Designing a minibinder for the sulfur reduction protein DsrE

How can a binder recognize a surface that is largely nonpolar and offers few charged groups? This site on the sulfur reduction protein DsrE, from unclassified Actinomycetota, consists of helices and loops rich in leucine, methionine, alanine and glycine. A binder has to fit their shape while finding polar partners among scattered side chains and the backbone.

The target sequence is: MPKAIGFVVTHAQDDPEMATLPLMLAIGGMTMDVEPAIVLQGEGVRLAVKGFAETVNAEGLSPLEGLLSAILGAGHKIMVCSPCMETRGIVESDLREGFFIGGAAKVVETMLRCDSFVRY

The starting minibinder, 94 residues long, is: GVQRLINRARELLDEFKKSGGSKRIQEELMRVFKELAREMGLEKEFKRAKRRLLRAASKQKLSPVEVFITLANLLIGFFSLAAYFRRRSRRQHQ

Structure prediction before any mutation:
Amino acid sequence: MPKAIGFVVTHAQDDPEMATLPLMLAIGGMTMDVEPAIVLQGEGVRLAVKGFAETVNAEGLSPLEGLLSAILGAGHKIMVCSPCMETRGIVESDLREGFFIGGAAKVVETMLRCDSFVRY
Amino acid sequence: GVQRLINRARELLDEFKKSGGSKRIQEELMRVFKELAREMGLEKEFKRAKRRLLRAASKQKLSPVEVFITLANLLIGFFSLAAYFRRRSRRQHQ
């Protein structure tokens, strides 16, 4: 089994730096043949909404949308926390391609299968 | 400096997309990545990263233009990460 690093992303426009940094680290892991397992929770679930990631920009860092689309284009699907979507009035039809919905059990399963798991 | 080159890479990628995949712009963008690697002392890391990221992008059913766009964005992310930690390291040693 290839090594995997899990990233919980809990920010979006509320903290663009912390929303962007885990995506950059996921790419860093890919350069070492480490699979990124990305989970969006809290405000981070907004990154999965069509058109939203383009509005998240951290000064001095790459635009988040470019990083996100590249990770997805490389074939890495991203989990979105279902209770966090419900709280924010986000439904499945709002999501862009490349994301899948997971509940608490799926998040825990992801935590257990990763060699490291980091919350941002 | 490094941030200027990263910004230039982003601009060239936008131009590449608007051009529908200009080979001239693609070659100029790769030159910028090589200069970033040289400026940061990351030539070996860049060579490895490029190979691995291209392999990841190429596994998908993407057009050659889409593969390059994916690769370029991944490389911008790679250099942005390196620049982020380089700035923090330098501040800690001053």

Computation, not experiment, lies behind every structure and every effect on binding described here.

At the start, the binder's fourth helix lies across the nonpolar surface, its third helix meets the target around Thr31 and Asp33, and the loop between them reaches target Ala74 and Gly75. Each variant is made from the best design so far, called the working design, and is compared with it.

Q: Does the R86Q variant weaken or strengthen the association of the binder with the target?

A: It is predicted to do neither. Binder Arg86, on the fourth helix, has no lasting contact with the target, and neither does glutamine. A hydrogen bond appears between binder Arg10 and target Ser62, without evident benefit. The mutation is not kept.

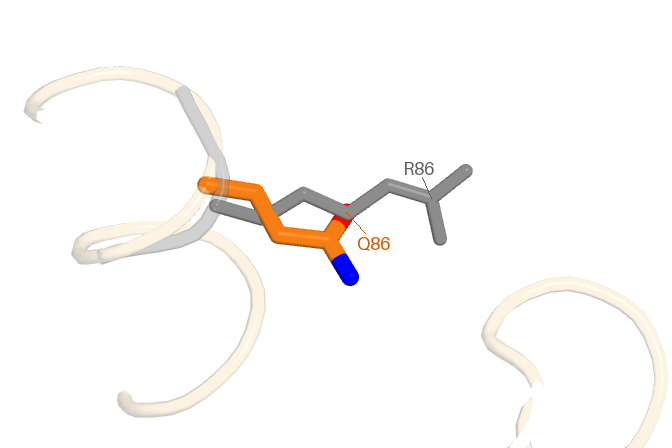
The R86Q site, with the old side chain gray and the new one orange; target residues, blue in close-ups, are too distant to be drawn here. The close-ups each come from a single predicted structure, whose polar contacts are dashed; the text counts only contacts that most of the models share.

Q: How does Q92R affect this binder compared with the working design?

A: The variant probably matches it in predicted binding. Binder position 92, near the end of the fourth helix, does not engage the target as glutamine or arginine, so the added charge finds no partner there. Gln92 stays.

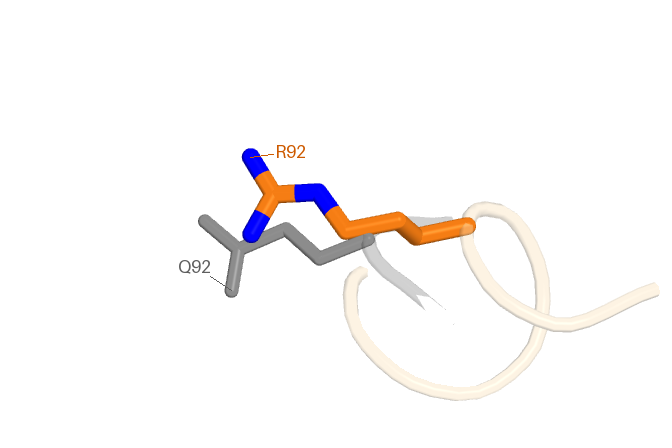
The Q92R site, with no target residue near enough to draw.

Q: Is binding to the target preserved, improved, or reduced following G77Y?

A: Greatly reduced, the prediction says. Binder Gly77, on the fourth helix, just grazes target Ile27 and Leu67. With tyrosine the binder cannot be placed reliably, so its new contacts are unknown. A likely explanation is that glycine lets the helix approach closely, leaving no room for an aromatic ring. Gly77 stays.

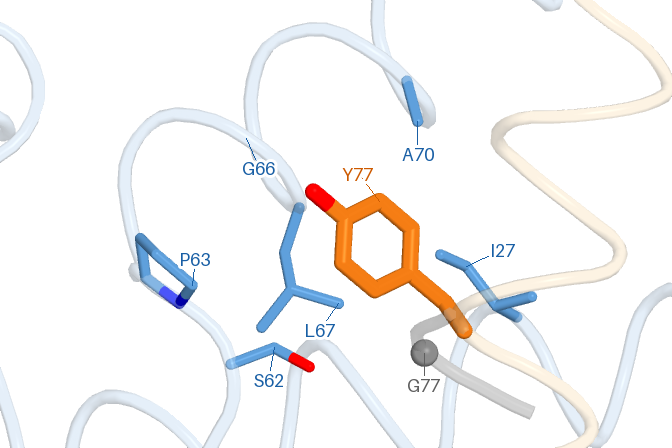
G77Y with target Ile27, Ser62, Pro63, Gly66, Leu67 and Ala70.

Q: Does L74W weaken or strengthen the association?

A: It weakens the modelled association. Binder Leu74, on the fourth helix, rests against target Ile27, Met30 and Ala70. Tryptophan keeps Ile27 and Ala70, trades Met30 for Thr31 and forms a hydrogen bond to the Ile27 backbone.

Meanwhile, binder Leu53 loses target Met30 and Thr31, and binder Gln60 loses its hydrogen bond to the backbone of target Ala74. The bulky ring seems to make its own contacts at its neighbors' expense, and it is not adopted.

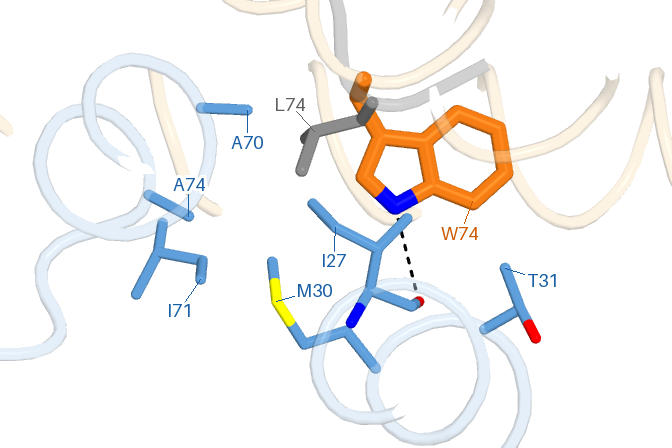
L74W with target Ile27, Met30, Thr31, Ala70, Ile71 and Ala74.

Q: How does the R52L variant compare with the working design?

A: It is expected to bind about as well. Binder Arg52, on the third helix, lies against target Thr31 and Asp33, forming a hydrogen bond to the Thr31 backbone and a salt bridge with Asp33. Leucine retains only the packing against Thr31, which binder Phe78 now also touches. The polar links may bring little net gain because water competes for them. The mutation is not kept.

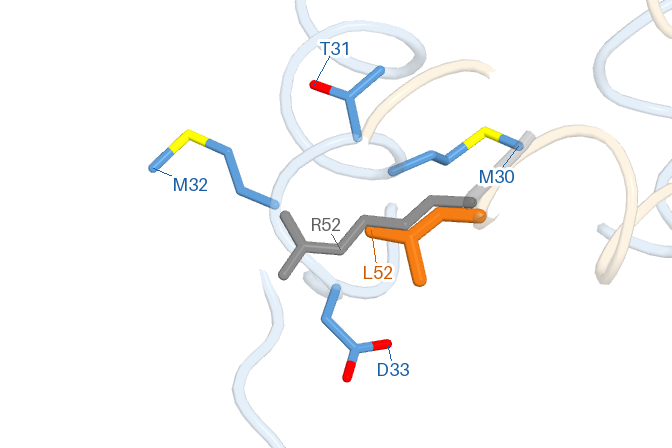
R52L with target Met30, Thr31, Met32 and Asp33.

Q: Is binding preserved, improved, or reduced following R52I?

A: Predicted binding is preserved. Isoleucine likewise gives up the arginine's hydrogen bond and salt bridge while staying against target Thr31, this time with no gain elsewhere. Binder Arg55 also pairs with target Asp33, which may help explain why both nonpolar replacements are tolerated. Arg52 remains in the working design.

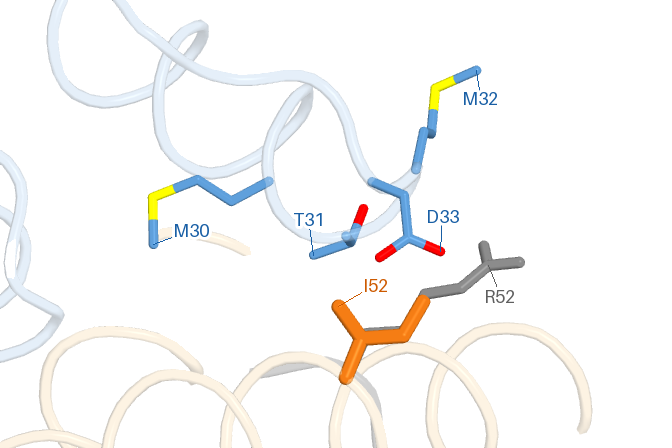
R52I with target Met30, Thr31, Met32 and Asp33.

Q: Does the Y84N variant weaken or strengthen the association?

A: It is predicted to weaken it sharply. Binder Tyr84, on the fourth helix, sets its ring against target Leu21 and Leu61 and forms a hydrogen bond with target Glu17. The asparagine variant yields no trustworthy arrangement of the complex. This short, polar side chain presumably cannot cover the leucines or reach as far as tyrosine. Tyr84 stays.

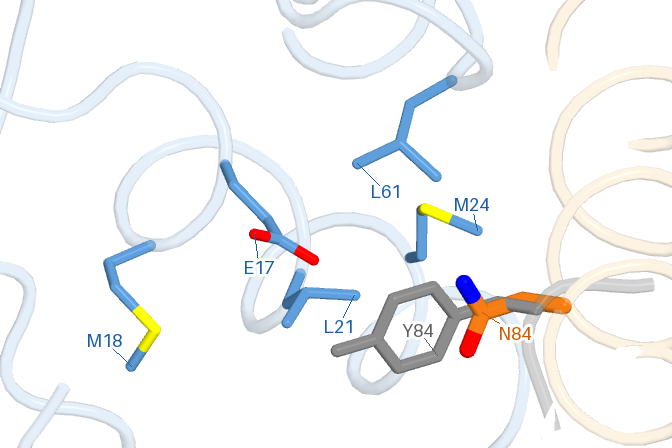
Y84N with target Glu17, Met18, Leu21, Met24 and Leu61.

Q: How does Y84H affect the binder relative to the working design?

A: The variant falls far short of it in predicted binding. Histidine still touches target Leu21 and Leu61, but the hydrogen bond to target Glu17 is gone. The cost could come from that lost bond, from a smaller and more polar ring covering the leucines less well, or from both. Tyrosine is retained.

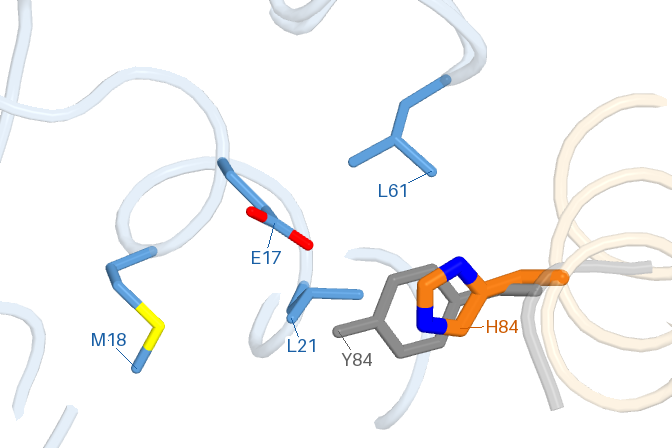
Y84H with target Glu17, Met18, Leu21 and Leu61.

Q: Is binding preserved, improved, or reduced following L81P?

A: Computed binding is greatly reduced. Binder Leu81 nestles against target Met24 and Leu25, and with proline no dependable placement emerges. Proline has less nonpolar reach and lacks the backbone NH used in helical hydrogen bonding, so it may both remove the contact and distort the fourth helix. Leu81 stays.

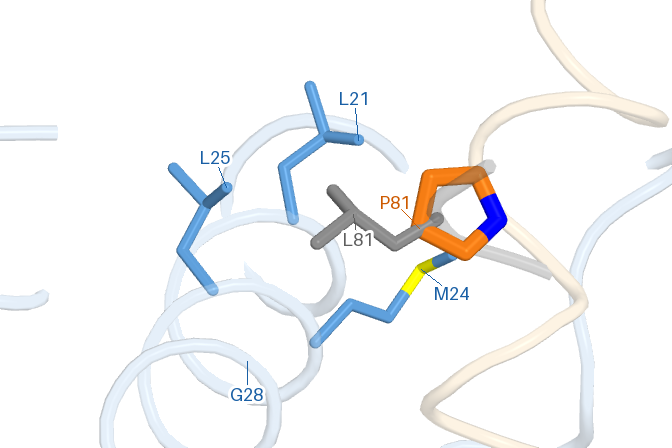
L81P with target Leu21, Met24, Leu25 and Gly28.

Q: Does A56Q weaken or strengthen the association?

A: It strengthens the predicted association. Binder Ala56, on the third helix, only brushes target Met30 and Ala74. The longer glutamine lies against Met30 and forms a hydrogen bond to its backbone, although binder Arg52 stops packing against target Thr31. The gain plausibly comes from spanning a gap with an amide that can pair with the target's main chain. A56Q joins the working design.

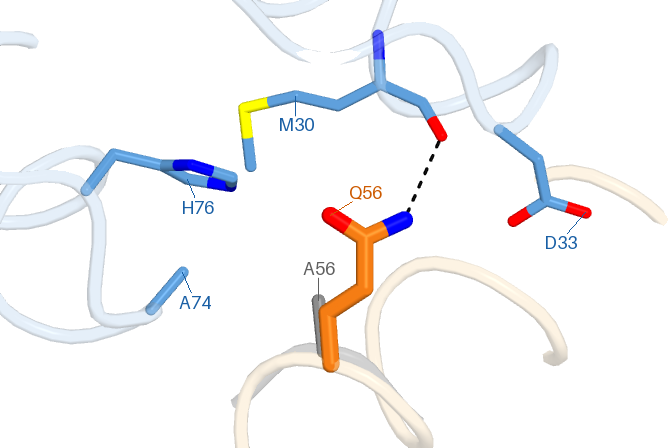
A56Q with target Met30, Asp33, Ala74 and His76.

Q: How does the R48L variant compare with the updated working design?

A: It probably matches it in modelled binding. Binder position 48 is on the third helix, but neither arginine nor leucine holds a contact with the target, so the new nonpolar surface has no obvious use. The mutation is set aside.

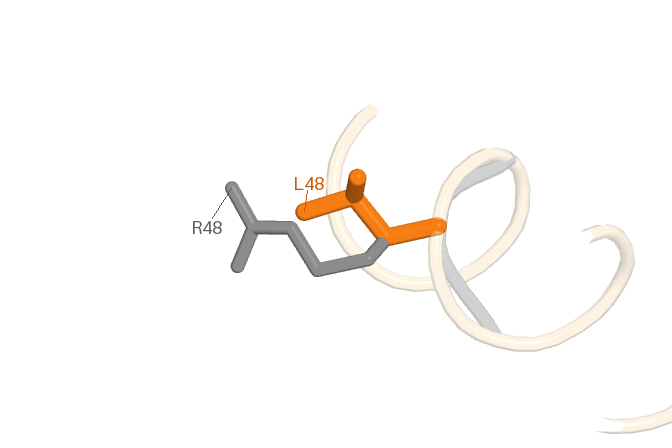
The R48L site, with no target residue close enough to show.

Q: Is binding preserved, improved, or reduced following E27R?

A: It is expected to be preserved. This mutation reverses a charge on the binder's second helix, where neither side chain has a persistent partner on the target. The binder keeps Glu27.

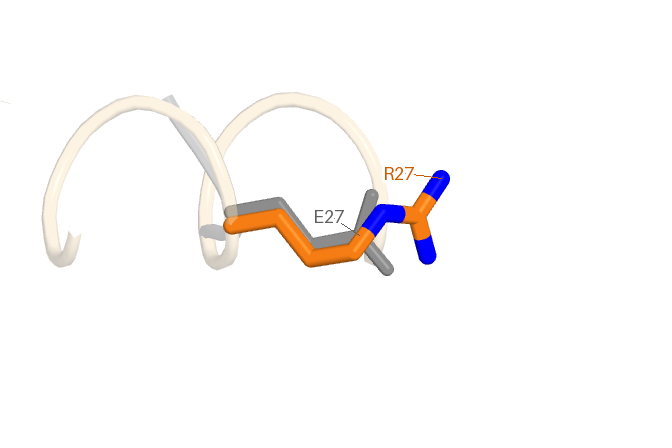
The E27R site, with no target residue within drawing range.

Q: Does the Q60N variant weaken or strengthen the association?

A: It weakens the computed association. Binder Gln60, in the loop, lies against target Ala74 and Gly75 and forms a hydrogen bond to the Ala74 backbone. Asparagine, one methylene shorter, bonds to the backbone of target Gly73 instead and loses that packing.

Binder Arg10 gains a hydrogen bond to target Ser62 and binder Arg52 regains its packing against target Thr31, but these do not compensate. Reach appears to matter here even when the amide is conserved. Gln60 stays.

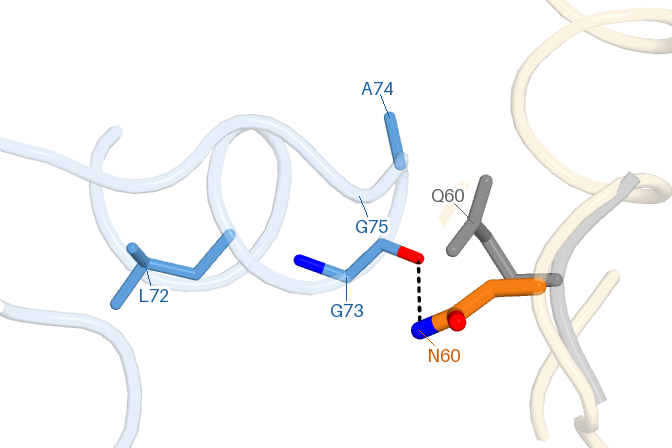
Q60N with target Leu72, Gly73, Ala74 and Gly75.

Q: How does R88N affect the binder compared with the working design?

A: The two are predicted to bind about equally. Binder Arg88 sits a helical turn beyond Tyr84 and makes no stable contact with the target, nor does asparagine. The working design is unchanged.

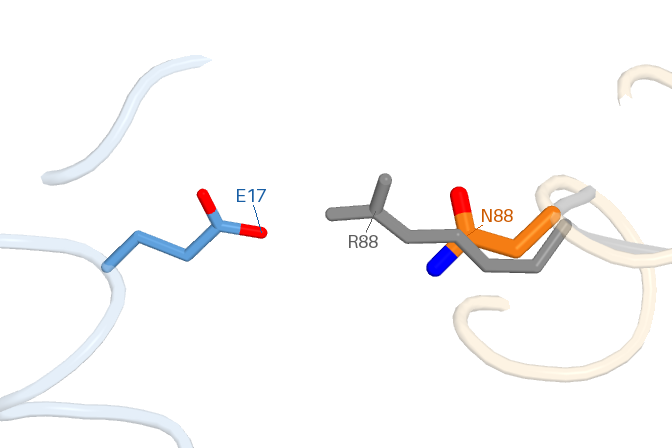
R88N with target Glu17.

Q: Is binding preserved, improved, or reduced following L74A?

A: Predicted binding is improved. Where binder Leu74 touches target Ile27, Met30 and Ala70, alanine touches only Ile27. Elsewhere, binder Arg52 gains contact with target Met32, binder Leu62 with target Gly73, and binder Phe78 with target Thr31. In exchange, binder Gln56 stops packing against target Met30, and binder Gln60 loses its hydrogen bond to the backbone of target Ala74.

A smaller side chain may let the surrounding surfaces settle together, which would also fit the poorer result with tryptophan. L74A joins A56Q in the working design.

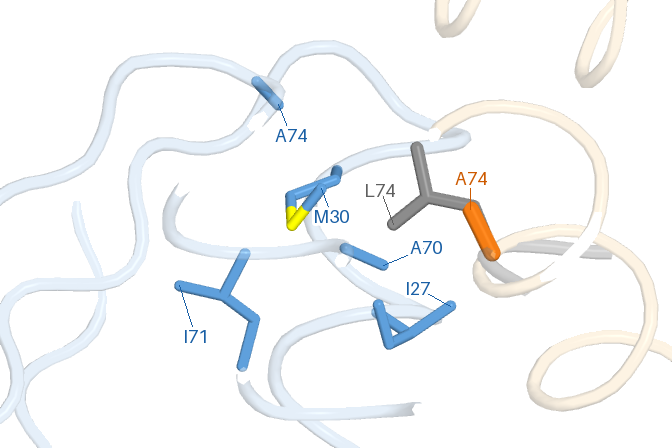
L74A with target Ile27, Met30, Ala70, Ile71 and Ala74.

Q: Does L71V weaken or strengthen the association?

A: Neither, according to the prediction. Binder position 71, on the fourth helix, has no regular target contact as leucine or valine. Binder Gln56 exchanges a hydrogen bond to target His76, present in the working design, for one to target Asp33, with no clear net effect. Leu71 stays.

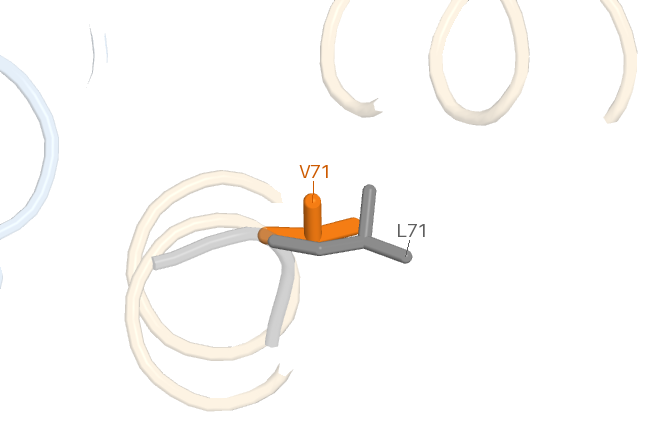
The L71V site, with no target residue near enough to appear.

Q: How does the S89A variant compare with the working design?

A: It probably equals it in computed binding. Neither serine nor alanine at binder position 89, late in the fourth helix, engages the target consistently. The mutation is not carried forward.

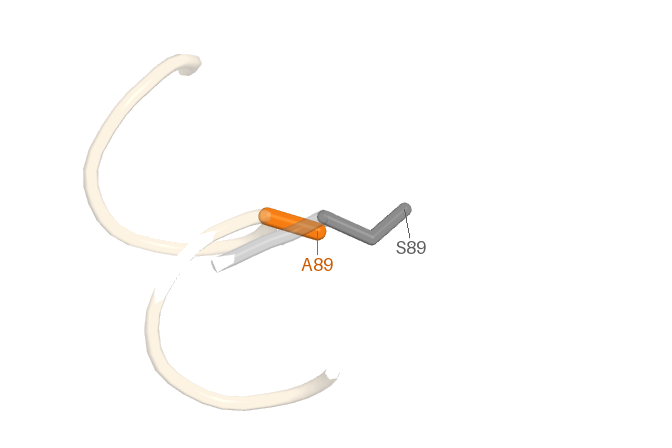
The S89A site, with no target residue close enough to draw.

The best design overall is A56Q+L74A. It is predicted to bind far better than the starting design, and its interface is modelled with confidence.

Its sequence is: GVQRLINRARELLDEFKKSGGSKRIQEELMRVFKELAREMGLEKEFKRAKRRLLRQASKQKLSPVEVFITLANALIGFFSLAAYFRRRSRRQHQ

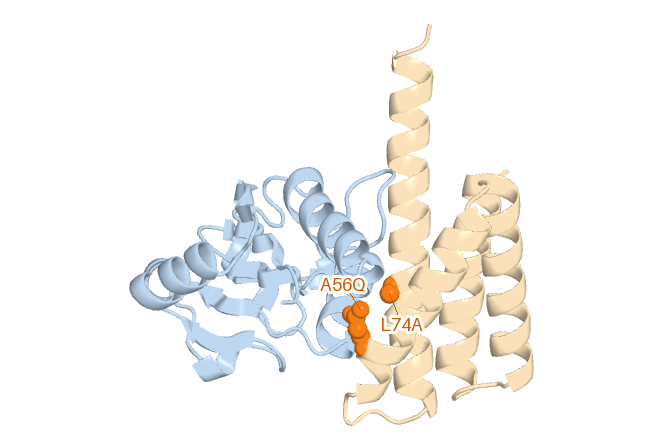
The whole final complex, with the target pale blue, the binder pale orange and the side chains of A56Q+L74A as orange spheres.

What this target wants, as far as the predictions show, is a closely fitting helix across its nonpolar surface. They favor small binder residues facing target Ile27, with alanine at 74 and glycine at 77, followed by nonpolar Leu81 against target Met24 and Leu25 and Tyr84 against target Leu21 and Leu61. The tyrosine's hydrogen bond to target Glu17 is absent from the final model, which suggests that its ring matters in its own right.

Around that core, the predictions favor side chains with enough reach: glutamine at binder position 56, bonding to the backbone of target Met30, and glutamine at 60, lying against target Ala74 and Gly75. Binder position 52 accepts arginine, leucine or isoleucine, so its salt bridge appears optional, and the mutations tried away from the contact surface make no clear difference.

The predictions argue against bulky rings at binder positions 74 and 77, proline at 81, smaller polar replacements at 84 and a shorter amide at 60. They favor judging a side chain by how the whole interface fits around it, since one that touches less can allow its neighbors to touch more.